# Side-chain requirements of an antibody against ribosome hibernation promoting factor

A protein surface that mixes carboxylates, amides and hydrophobic side chains poses a problem of compensation: covering its nonpolar groups also strips water from their polar neighbours, which then need new partners. The site considered here, on ribosome hibernation promoting factor from Pseudomonadota, spreads such a mixture across helices, strands and loops. The binder is an antibody Fv.

Target sequence: MKINITGHHLEITNGINDHIHNKIKKIKGHADYILEVKVILSVDNITHNAEANIHLPKTTLHAKCSSNDMYKSIDLLINKLDKQIIKHKEKMTDHHPLDNPKRADFSNEN

Starting design: VH: QVQLVQSGAEVKKPGASVKVSCKAFGYTFTDHAMHWVRQAPGQGLEWVGWIYIGNGKTNYAQKFQGRVTMTRDTSISTAYMELSRLRSDDTAVYYCARGNLPEKELDIWGQGTMVTVSS VL: DIQMTQSPSSVSASVGDRVTIACRASESIDKSLNWYQQRPGKAPQLLIYAASYLGSGVPSRFSGSGSGTDFTLTINSLQPEDFATYYCQQSESFPFTFGGGTKLEIK

Folding the sequences together gives this model.
Amino acid sequence: MKINITGHHLEITNGINDHIHNKIKKIKGHADYILEVKVILSVDNITHNAEANIHLPKTTLHAKCSSNDMYKSIDLLINKLDKQIIKHKEKMTDHHPLDNPKRADFSNEN
Amino acid sequence: QVQLVQSGAEVKKPGASVKVSCKAFGYTFTDHAMHWVRQAPGQGLEWVGWIYIGNGKTNYAQKFQGRVTMTRDTSISTAYMELSRLRSDDTAVYYCARGNLPEKELDIWGQGTMVTVSS
Amino acid sequence: DIQMTQSPSSVSASVGDRVTIACRASESIDKSLNWYQQRPGKAPQLLIYAASYLGSGVPSRFSGSGSGTDFTLTINSLQPEDFATYYCQQSESFPFTFGGGTKLEIK
Repeated sequence: MKINITGHHLEITNGINDHIHNKIKKIKGHADYILEVKVILSVDNITHNAEANIHLPKTTLHAKCSSNDMYKSIDLLINKLDKQIIKHKEKMTDHHPLDNPKRADFSNEN
Repeated sequence: QVQLVQSGAEVKKPGASVKVSCKAFGYTFTDHAMHWVRQAPGQGLEWVGWIYIGNGKTNYAQKFQGRVTMTRDTSISTAYMELSRLRSDDTAVYYCARGNLPEKELDIWGQGTMVTVSS
Repeated sequence: DIQMTQSPSSVSASVGDRVTIACRASESIDKSLNWYQQRPGKAPQLLIYAASYLGSGVPSRFSGSGSGTDFTLTINSLQPEDFATYYCQQSESFPFTFGGGTKLEIK
């Protein structure tokens, strides 16, 4: 799994880099088929934006989260992506396309 | 190469204003914040406020709200702090310091500007 | 405002000693804690950011640890140039408050 971290008008510090890699372990533990994670960080005024694409064999998952603190924005981002990965993993292990779509979202069952 | 150079010492009377300048060298000025921190003689560090250079947005400590104004001139890579209605307990060294984003640490400091307020 | 309490207010030590300085926040600041060194008559200099990461050019004898409300700065094998005042500072929320400082003096 390849991880690319880019900053727009900001430095990717060792602290930020380590935080992202540690948080991505959560996603990696759920899905070993991930090809690449591209993370883009930016600050607009006092708003800290964290955005990512997760490249899978046949699709790409995307999320963007914001807060007043970059570490918090990264945490929100990873949690949102983790929910998308869990949902995608359930679709890959389900060979019945007519499985109940009303309750297919894993996050709705919790 | 990366450095901040501040204006020289100032002596003021109570009720006056002072404007301290801070010229930045060796980095992209508009990508950072500039913080102002003061230190009264024999005392610790006190955060005055900050300005985000890219858009000029400011945040001031409540103690200074209404008396301090932070500005910048991006054409000459210079930040300013103006403190009005000076009183004797404003006597301090005033530092500018570059704030990194996203970590918000103060990684480069100016040499300091002594402001003395006496009658 | 988040209050930052440093202890001790001063410490005497010899070259080669190990020194530990404590900093406590009045509420959780996660890892938004920075450490600065100020030598007499000089501007402060960054030592540690994000609780435990060394600033640029900072010797590895300096280390930081902690999360939440309790943080420490450790100096291993004290050198003559390390006699200075040390400040912690939180960068979690405005205003970015400093601790009261710890003066490290030669014994």

All structures, and every gain, loss or absence of change, are estimated by computation rather than measured. Numbering is sequential along each chain. Antibody residues are marked heavy or light, and all others belong to the target. Each variant is built on and compared with the baseline, the best design so far.

## 1. Light Y53N

Light Y53N ranks far worse than the starting design. The original CDR-L2 tyrosine lies against the target's helical Asn14, Gly15 and Asp18 and hydrogen-bonds to Asp18. Asparagine is probably too small to cover this surface, and the variant has no reliable binding pose.

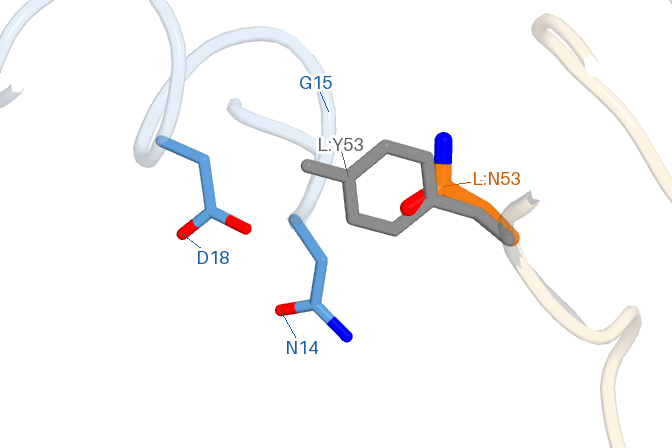
Light Y53N overlaid on the baseline pose near target Asn14, Gly15 and Asp18, with the old side chain gray, the new one orange and target residues blue. Only one of the repeated predictions is pictured each time, with dashes for its possible hydrogen bonds; the discussion ignores those that don't recur across predictions.

## 2. Light Y53F and light E92M

Together, light Y53F and light E92M are predicted to be strongly deleterious. The first removes the hydroxyl that bonds to Asp18, while the second removes a CDR-L3 negative charge close to the similarly charged Asp69. The resulting complex is uncertain, and the two effects cannot be separated.

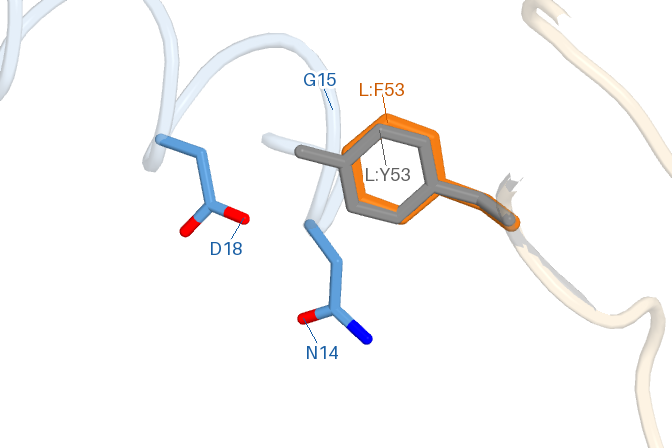
Light Y53F overlaid on the baseline pose near target Asn14, Gly15 and Asp18.

## 3. Light Y49G

With light Y49G, the antibody is expected to be a much weaker binder. This framework tyrosine rests on Thr13 and hydrogen-bonds to the Asn14 backbone. Glycine has no side chain to do either, which may explain why no dependable pose emerges.

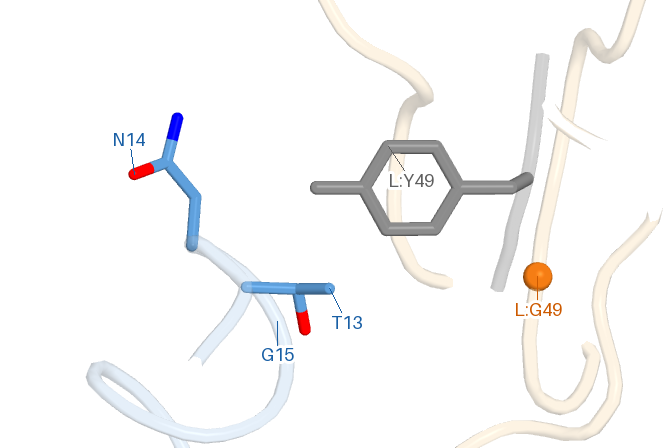
Light Y49G beside target Thr13, Asn14 and Gly15.

## 4. Heavy E103L

Heavy E103L ranks far worse. The CDR-H3 glutamate fits against Thr13 and Tyr71 and hydrogen-bonds to both. Leucine offers similar bulk without hydrogen-bond acceptors, suggesting that polarity matters here, although the variant cannot be placed with confidence.

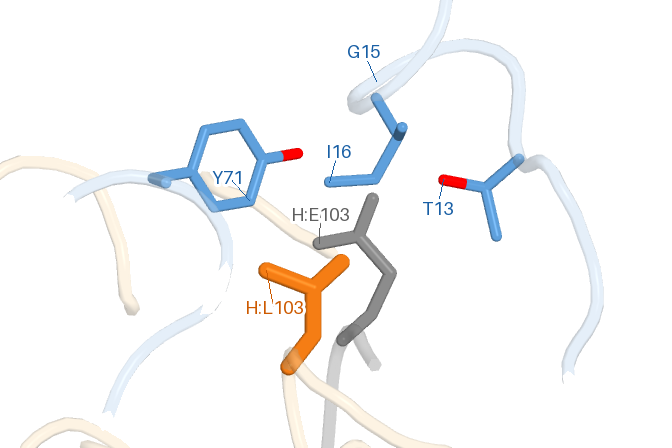
Heavy E103L overlaid on the baseline pose among target Thr13, Gly15, Ile16 and Tyr71.

## 5. Light S32R

Light S32R is predicted to be beneficial and enters the baseline. The CDR-L1 serine only grazes Asp69, whereas arginine forms a salt bridge with it and packs against both Asp69 and Tyr71. Greater reach and a complementary charge plausibly account for the gain.

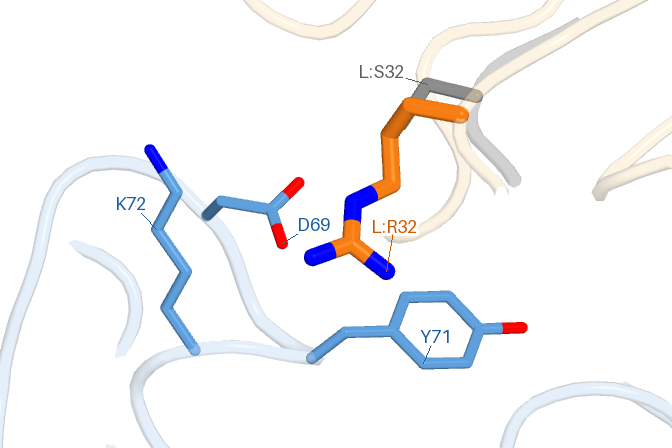
Light S32R beside target Asp69, Tyr71 and Lys72.

## 6. Heavy N100R

Adding heavy N100R is expected to give a stronger binder, and the edit is carried forward. The CDR-H3 asparagine scarcely reaches Glu11, but arginine forms a salt bridge with this loop carboxylate. Elsewhere, heavy Tyr52 gains packing against Asp44 and light Phe94 against Ile46, so some of the benefit may be indirect.

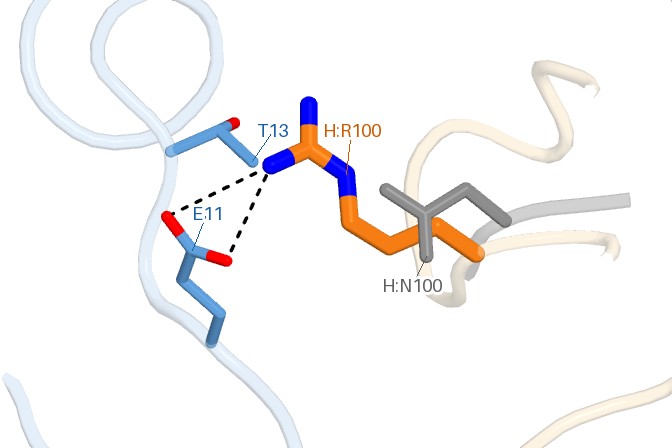
Heavy N100R beside target Glu11 and Thr13.

## 7. Heavy E103S and light R32S

The combination of heavy E103S and light R32S ranks far worse. Short serines replace both the glutamate that bonds to Thr13 and Tyr71 and the arginine that pairs with Asp69. Both losses probably contribute, but no trustworthy pose is available to interpret.

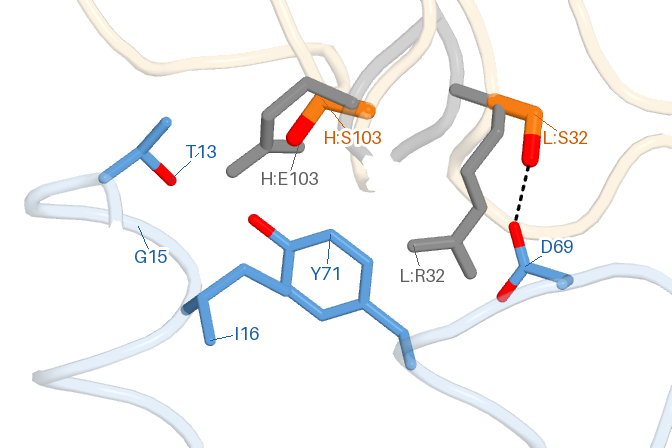
Heavy E103S and light R32S with target Thr13, Gly15, Ile16, Asp69 and Tyr71.

## 8. Heavy R100T and light R32G

A variant carrying heavy R100T and light R32G is expected to be a far weaker binder. It lacks the arginines that pair with Glu11 and Asp69, and its placement is unresolved. Poorer charge complementarity is a reasonable inference, though each edit's share is unknown.

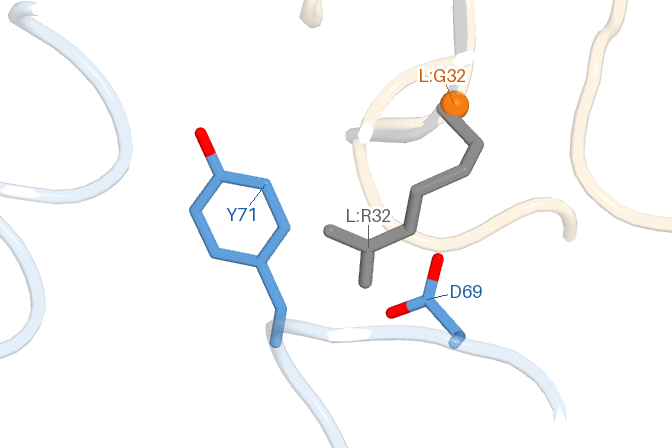
Light R32G overlaid on the baseline pose near target Asp69 and Tyr71.

## 9. Heavy W50Q and heavy K104S

Heavy W50Q with heavy K104S is predicted to be highly deleterious. In the baseline, the CDR-H2 tryptophan covers Ile46 and the CDR-H3 lysine forms a salt bridge with Asp69. Hydrophobic bulk and charge are removed together, and either loss could underlie the absence of a well-defined complex.

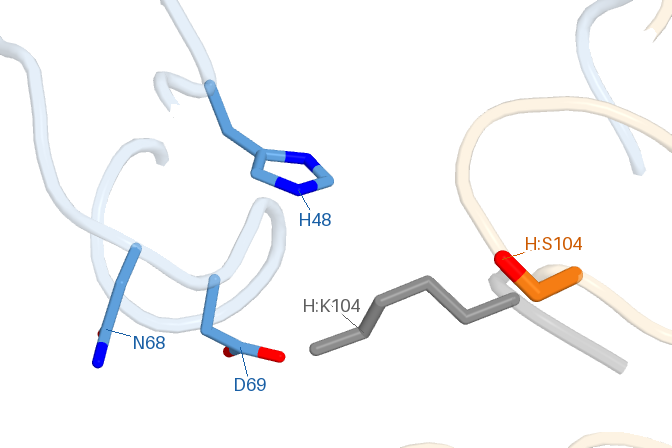
Heavy K104S beside target His48, Asn68 and Asp69.

## 10. Light Y53W

Light Y53W ranks worse. Tryptophan still covers Asn14, Gly15 and Asp18 but makes no hydrogen bond to Asp18, and heavy Tyr52 loses its packing against Asp44. The larger ring may alter how the whole antibody sits.

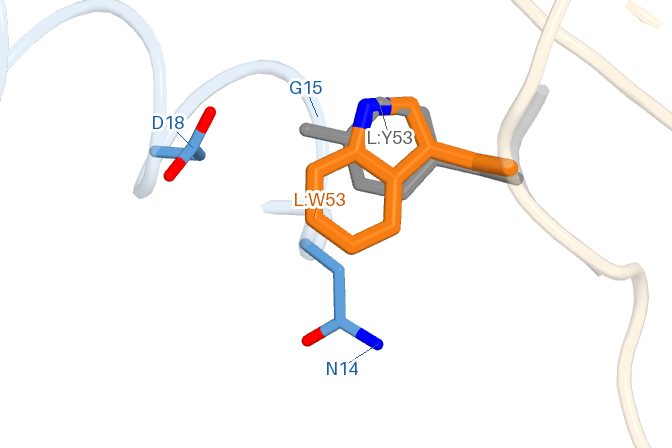
Light Y53W against target Asn14, Gly15 and Asp18.

## 11. Light Y53H

A weaker binder is expected from light Y53H. Histidine retains packing against Gly15 and Asp18 but loses the Asn14 contact and the Asp18 hydrogen bond. Heavy Lys104 gains a bond to the Asn68 backbone, while heavy Tyr52 releases Asp44 and the Val43 backbone. The smaller, more polar ring appears to cover the helix less well.

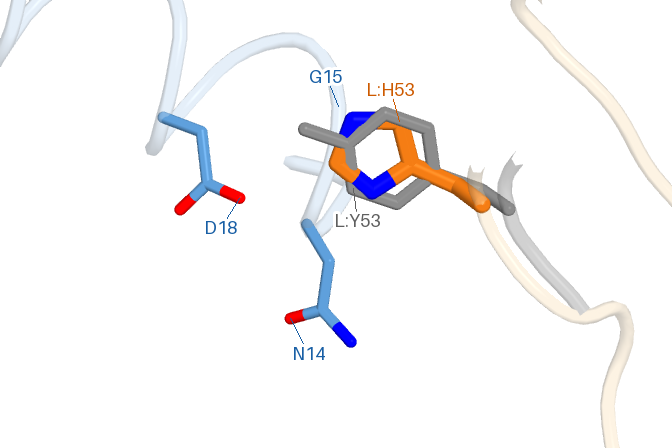
Light Y53H near target Asn14, Gly15 and Asp18.

## 12. Heavy K57N and heavy P102L

Heavy K57N and heavy P102L together rank better, and both join the baseline. In CDR-H2, asparagine contacts Asn45 as lysine does. In CDR-H3, leucine keeps proline's contacts with Ile16 and Met70 and exchanges Leu10 for Ile12, perhaps filling this hydrophobic patch better, although neither edit is tested alone.

Elsewhere, heavy Lys104 gains a bond to the Asn68 backbone and light Glu92 no longer lies close to Asp69, while heavy Tyr52 loses its bond to the Val43 backbone.

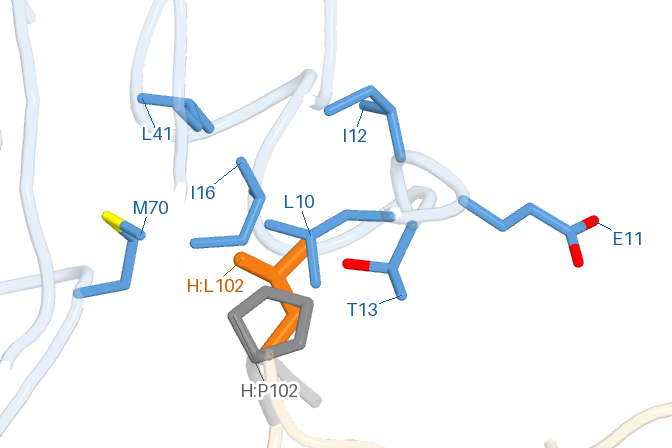
Heavy P102L among target residues including Leu10, Ile12, Ile16, Leu41 and Met70.

## 13. Heavy G54R

Heavy G54R is predicted to be neutral and is not retained. The CDR-H2 glycine has no persistent target contact, and arginine merely brushes His9. Other changes may cancel: heavy Tyr52 regains its Val43 backbone bond, but heavy Trp50 leaves Ile46 and light Glu92 again approaches Asp69.

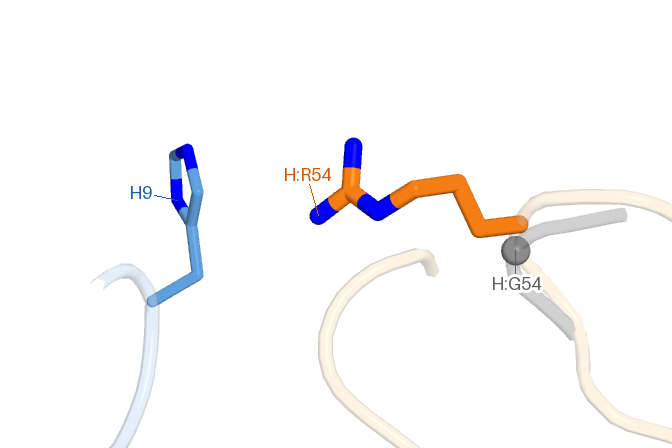
Heavy G54R beside target His9.

## 14. Heavy R100N and light Y53F

Pairing heavy R100N with light Y53F ranks far worse. In the current baseline, heavy Arg100 only skims Thr13; its replacement bonds to the Glu11 backbone, and heavy His32 also engages Glu11. Light Phe53 preserves the ring's packing without the Asp18 hydrogen bond. Meanwhile, heavy Trp50, heavy Tyr52 and heavy Asn57 lose their respective contacts with Ile46, Asp44 and Asn45, a loosening of CDR-H2 that may outweigh the gains.

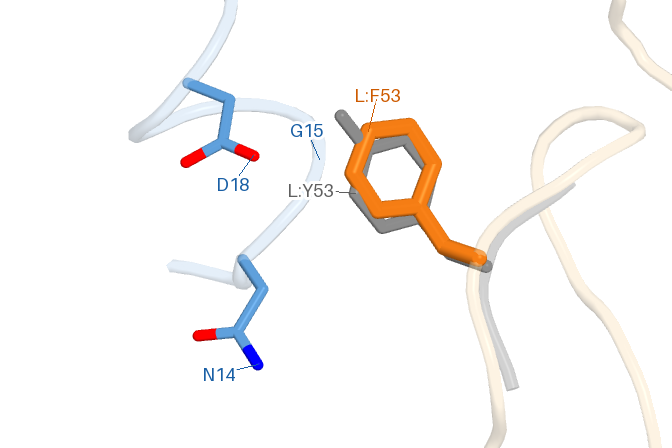
Light Y53F against target Asn14, Gly15 and Asp18.

## 15. Heavy G54R and light Y53F

Heavy G54R with light Y53F ranks about level with the baseline, which stays unchanged. Arginine adds packing against His9, phenylalanine keeps tyrosine's packing on the helix, and heavy Tyr52 recovers its Val43 backbone bond. Since heavy G54R alone is neutral, the Asp18 hydrogen bond seems dispensable in this background, although compensation remains possible.

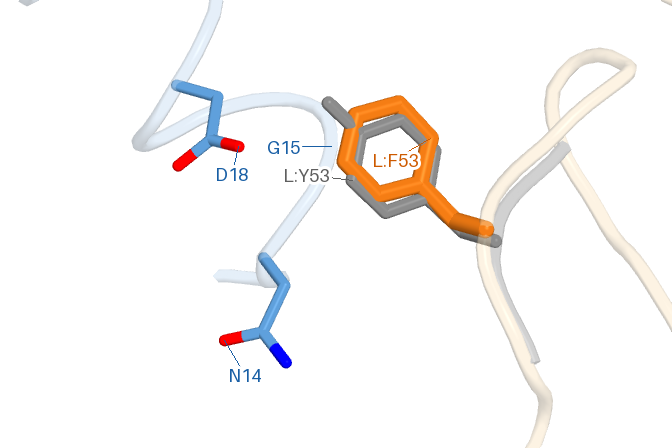
Light Y53F with target Asn14, Gly15 and Asp18.

## 16. Heavy R100N

On its own, heavy R100N is predicted to be strongly deleterious. A marginal Thr13 contact gives way to a Glu11 backbone bond, which does not explain the decline. New packing appears at Leu10, Glu11 and Ile16, but heavy Trp50 loses Ile46, and heavy Lys104 loses both its Asn68 backbone bond and its Asp69 salt bridge. Arginine may therefore support the wider binding geometry, and its removal could suffice to explain variant 14.

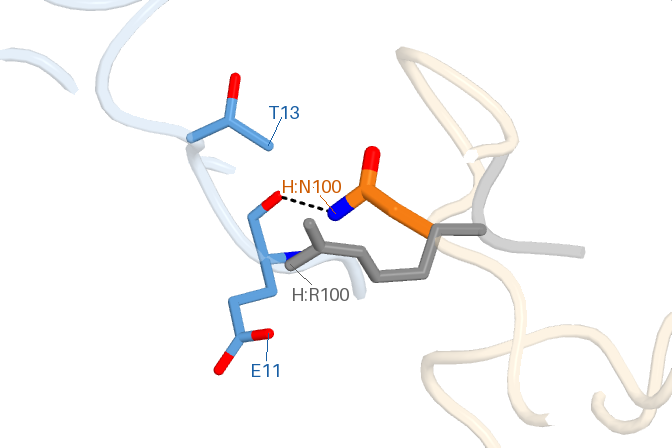
Heavy R100N beside target Glu11 and Thr13.

## The final design and the demands of the site

The best design is variant 12, which carries light S32R, heavy N100R, heavy K57N and heavy P102L. It ranks far better than the start, and its interface is predicted with confidence.

Final design: VH: QVQLVQSGAEVKKPGASVKVSCKAFGYTFTDHAMHWVRQAPGQGLEWVGWIYIGNGNTNYAQKFQGRVTMTRDTSISTAYMELSRLRSDDTAVYYCARGRLLEKELDIWGQGTMVTVSS VL: DIQMTQSPSSVSASVGDRVTIACRASESIDKRLNWYQQRPGKAPQLLIYAASYLGSGVPSRFSGSGSGTDFTLTINSLQPEDFATYYCQQSESFPFTFGGGTKLEIK

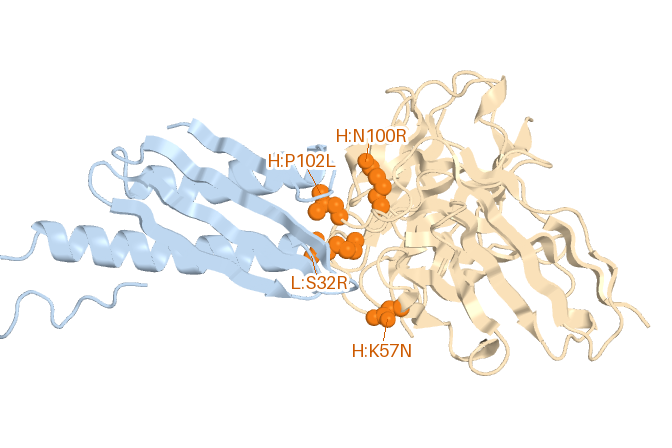
The final complex, with the target pale blue, the antibody pale orange and side chains that differ from the start as orange spheres.

The predictions favor a CDR-H3 that combines hydrophobic packing with specific polar bonds. Heavy Leu101 covers Leu10 and Val43, and heavy Leu102 meets Ile12, Ile16 and Met70. Beside them, heavy Glu103 hydrogen-bonds to Thr13, Tyr71 and the Ile16 backbone. Positive side chains suit the acidic loops: light Arg32 and heavy Lys104 pair with Asp69, and arginine is preferred at heavy position 100 despite little direct contact in the final model.

Around this centre, the favored residues are largely aromatic. Light Tyr49 and light Tyr53 cover the start of the target helix, with phenylalanine apparently tolerable at the latter position in some backgrounds. Heavy Trp50, heavy Tyr52 and light Phe94 cover Asp44 to Ile46. The predictions argue against truncating light Tyr49, placing asparagine, histidine or tryptophan at light position 53, making heavy Glu103 hydrophobic, or exchanging the basic residues near Glu11 and Asp69 for short neutral ones.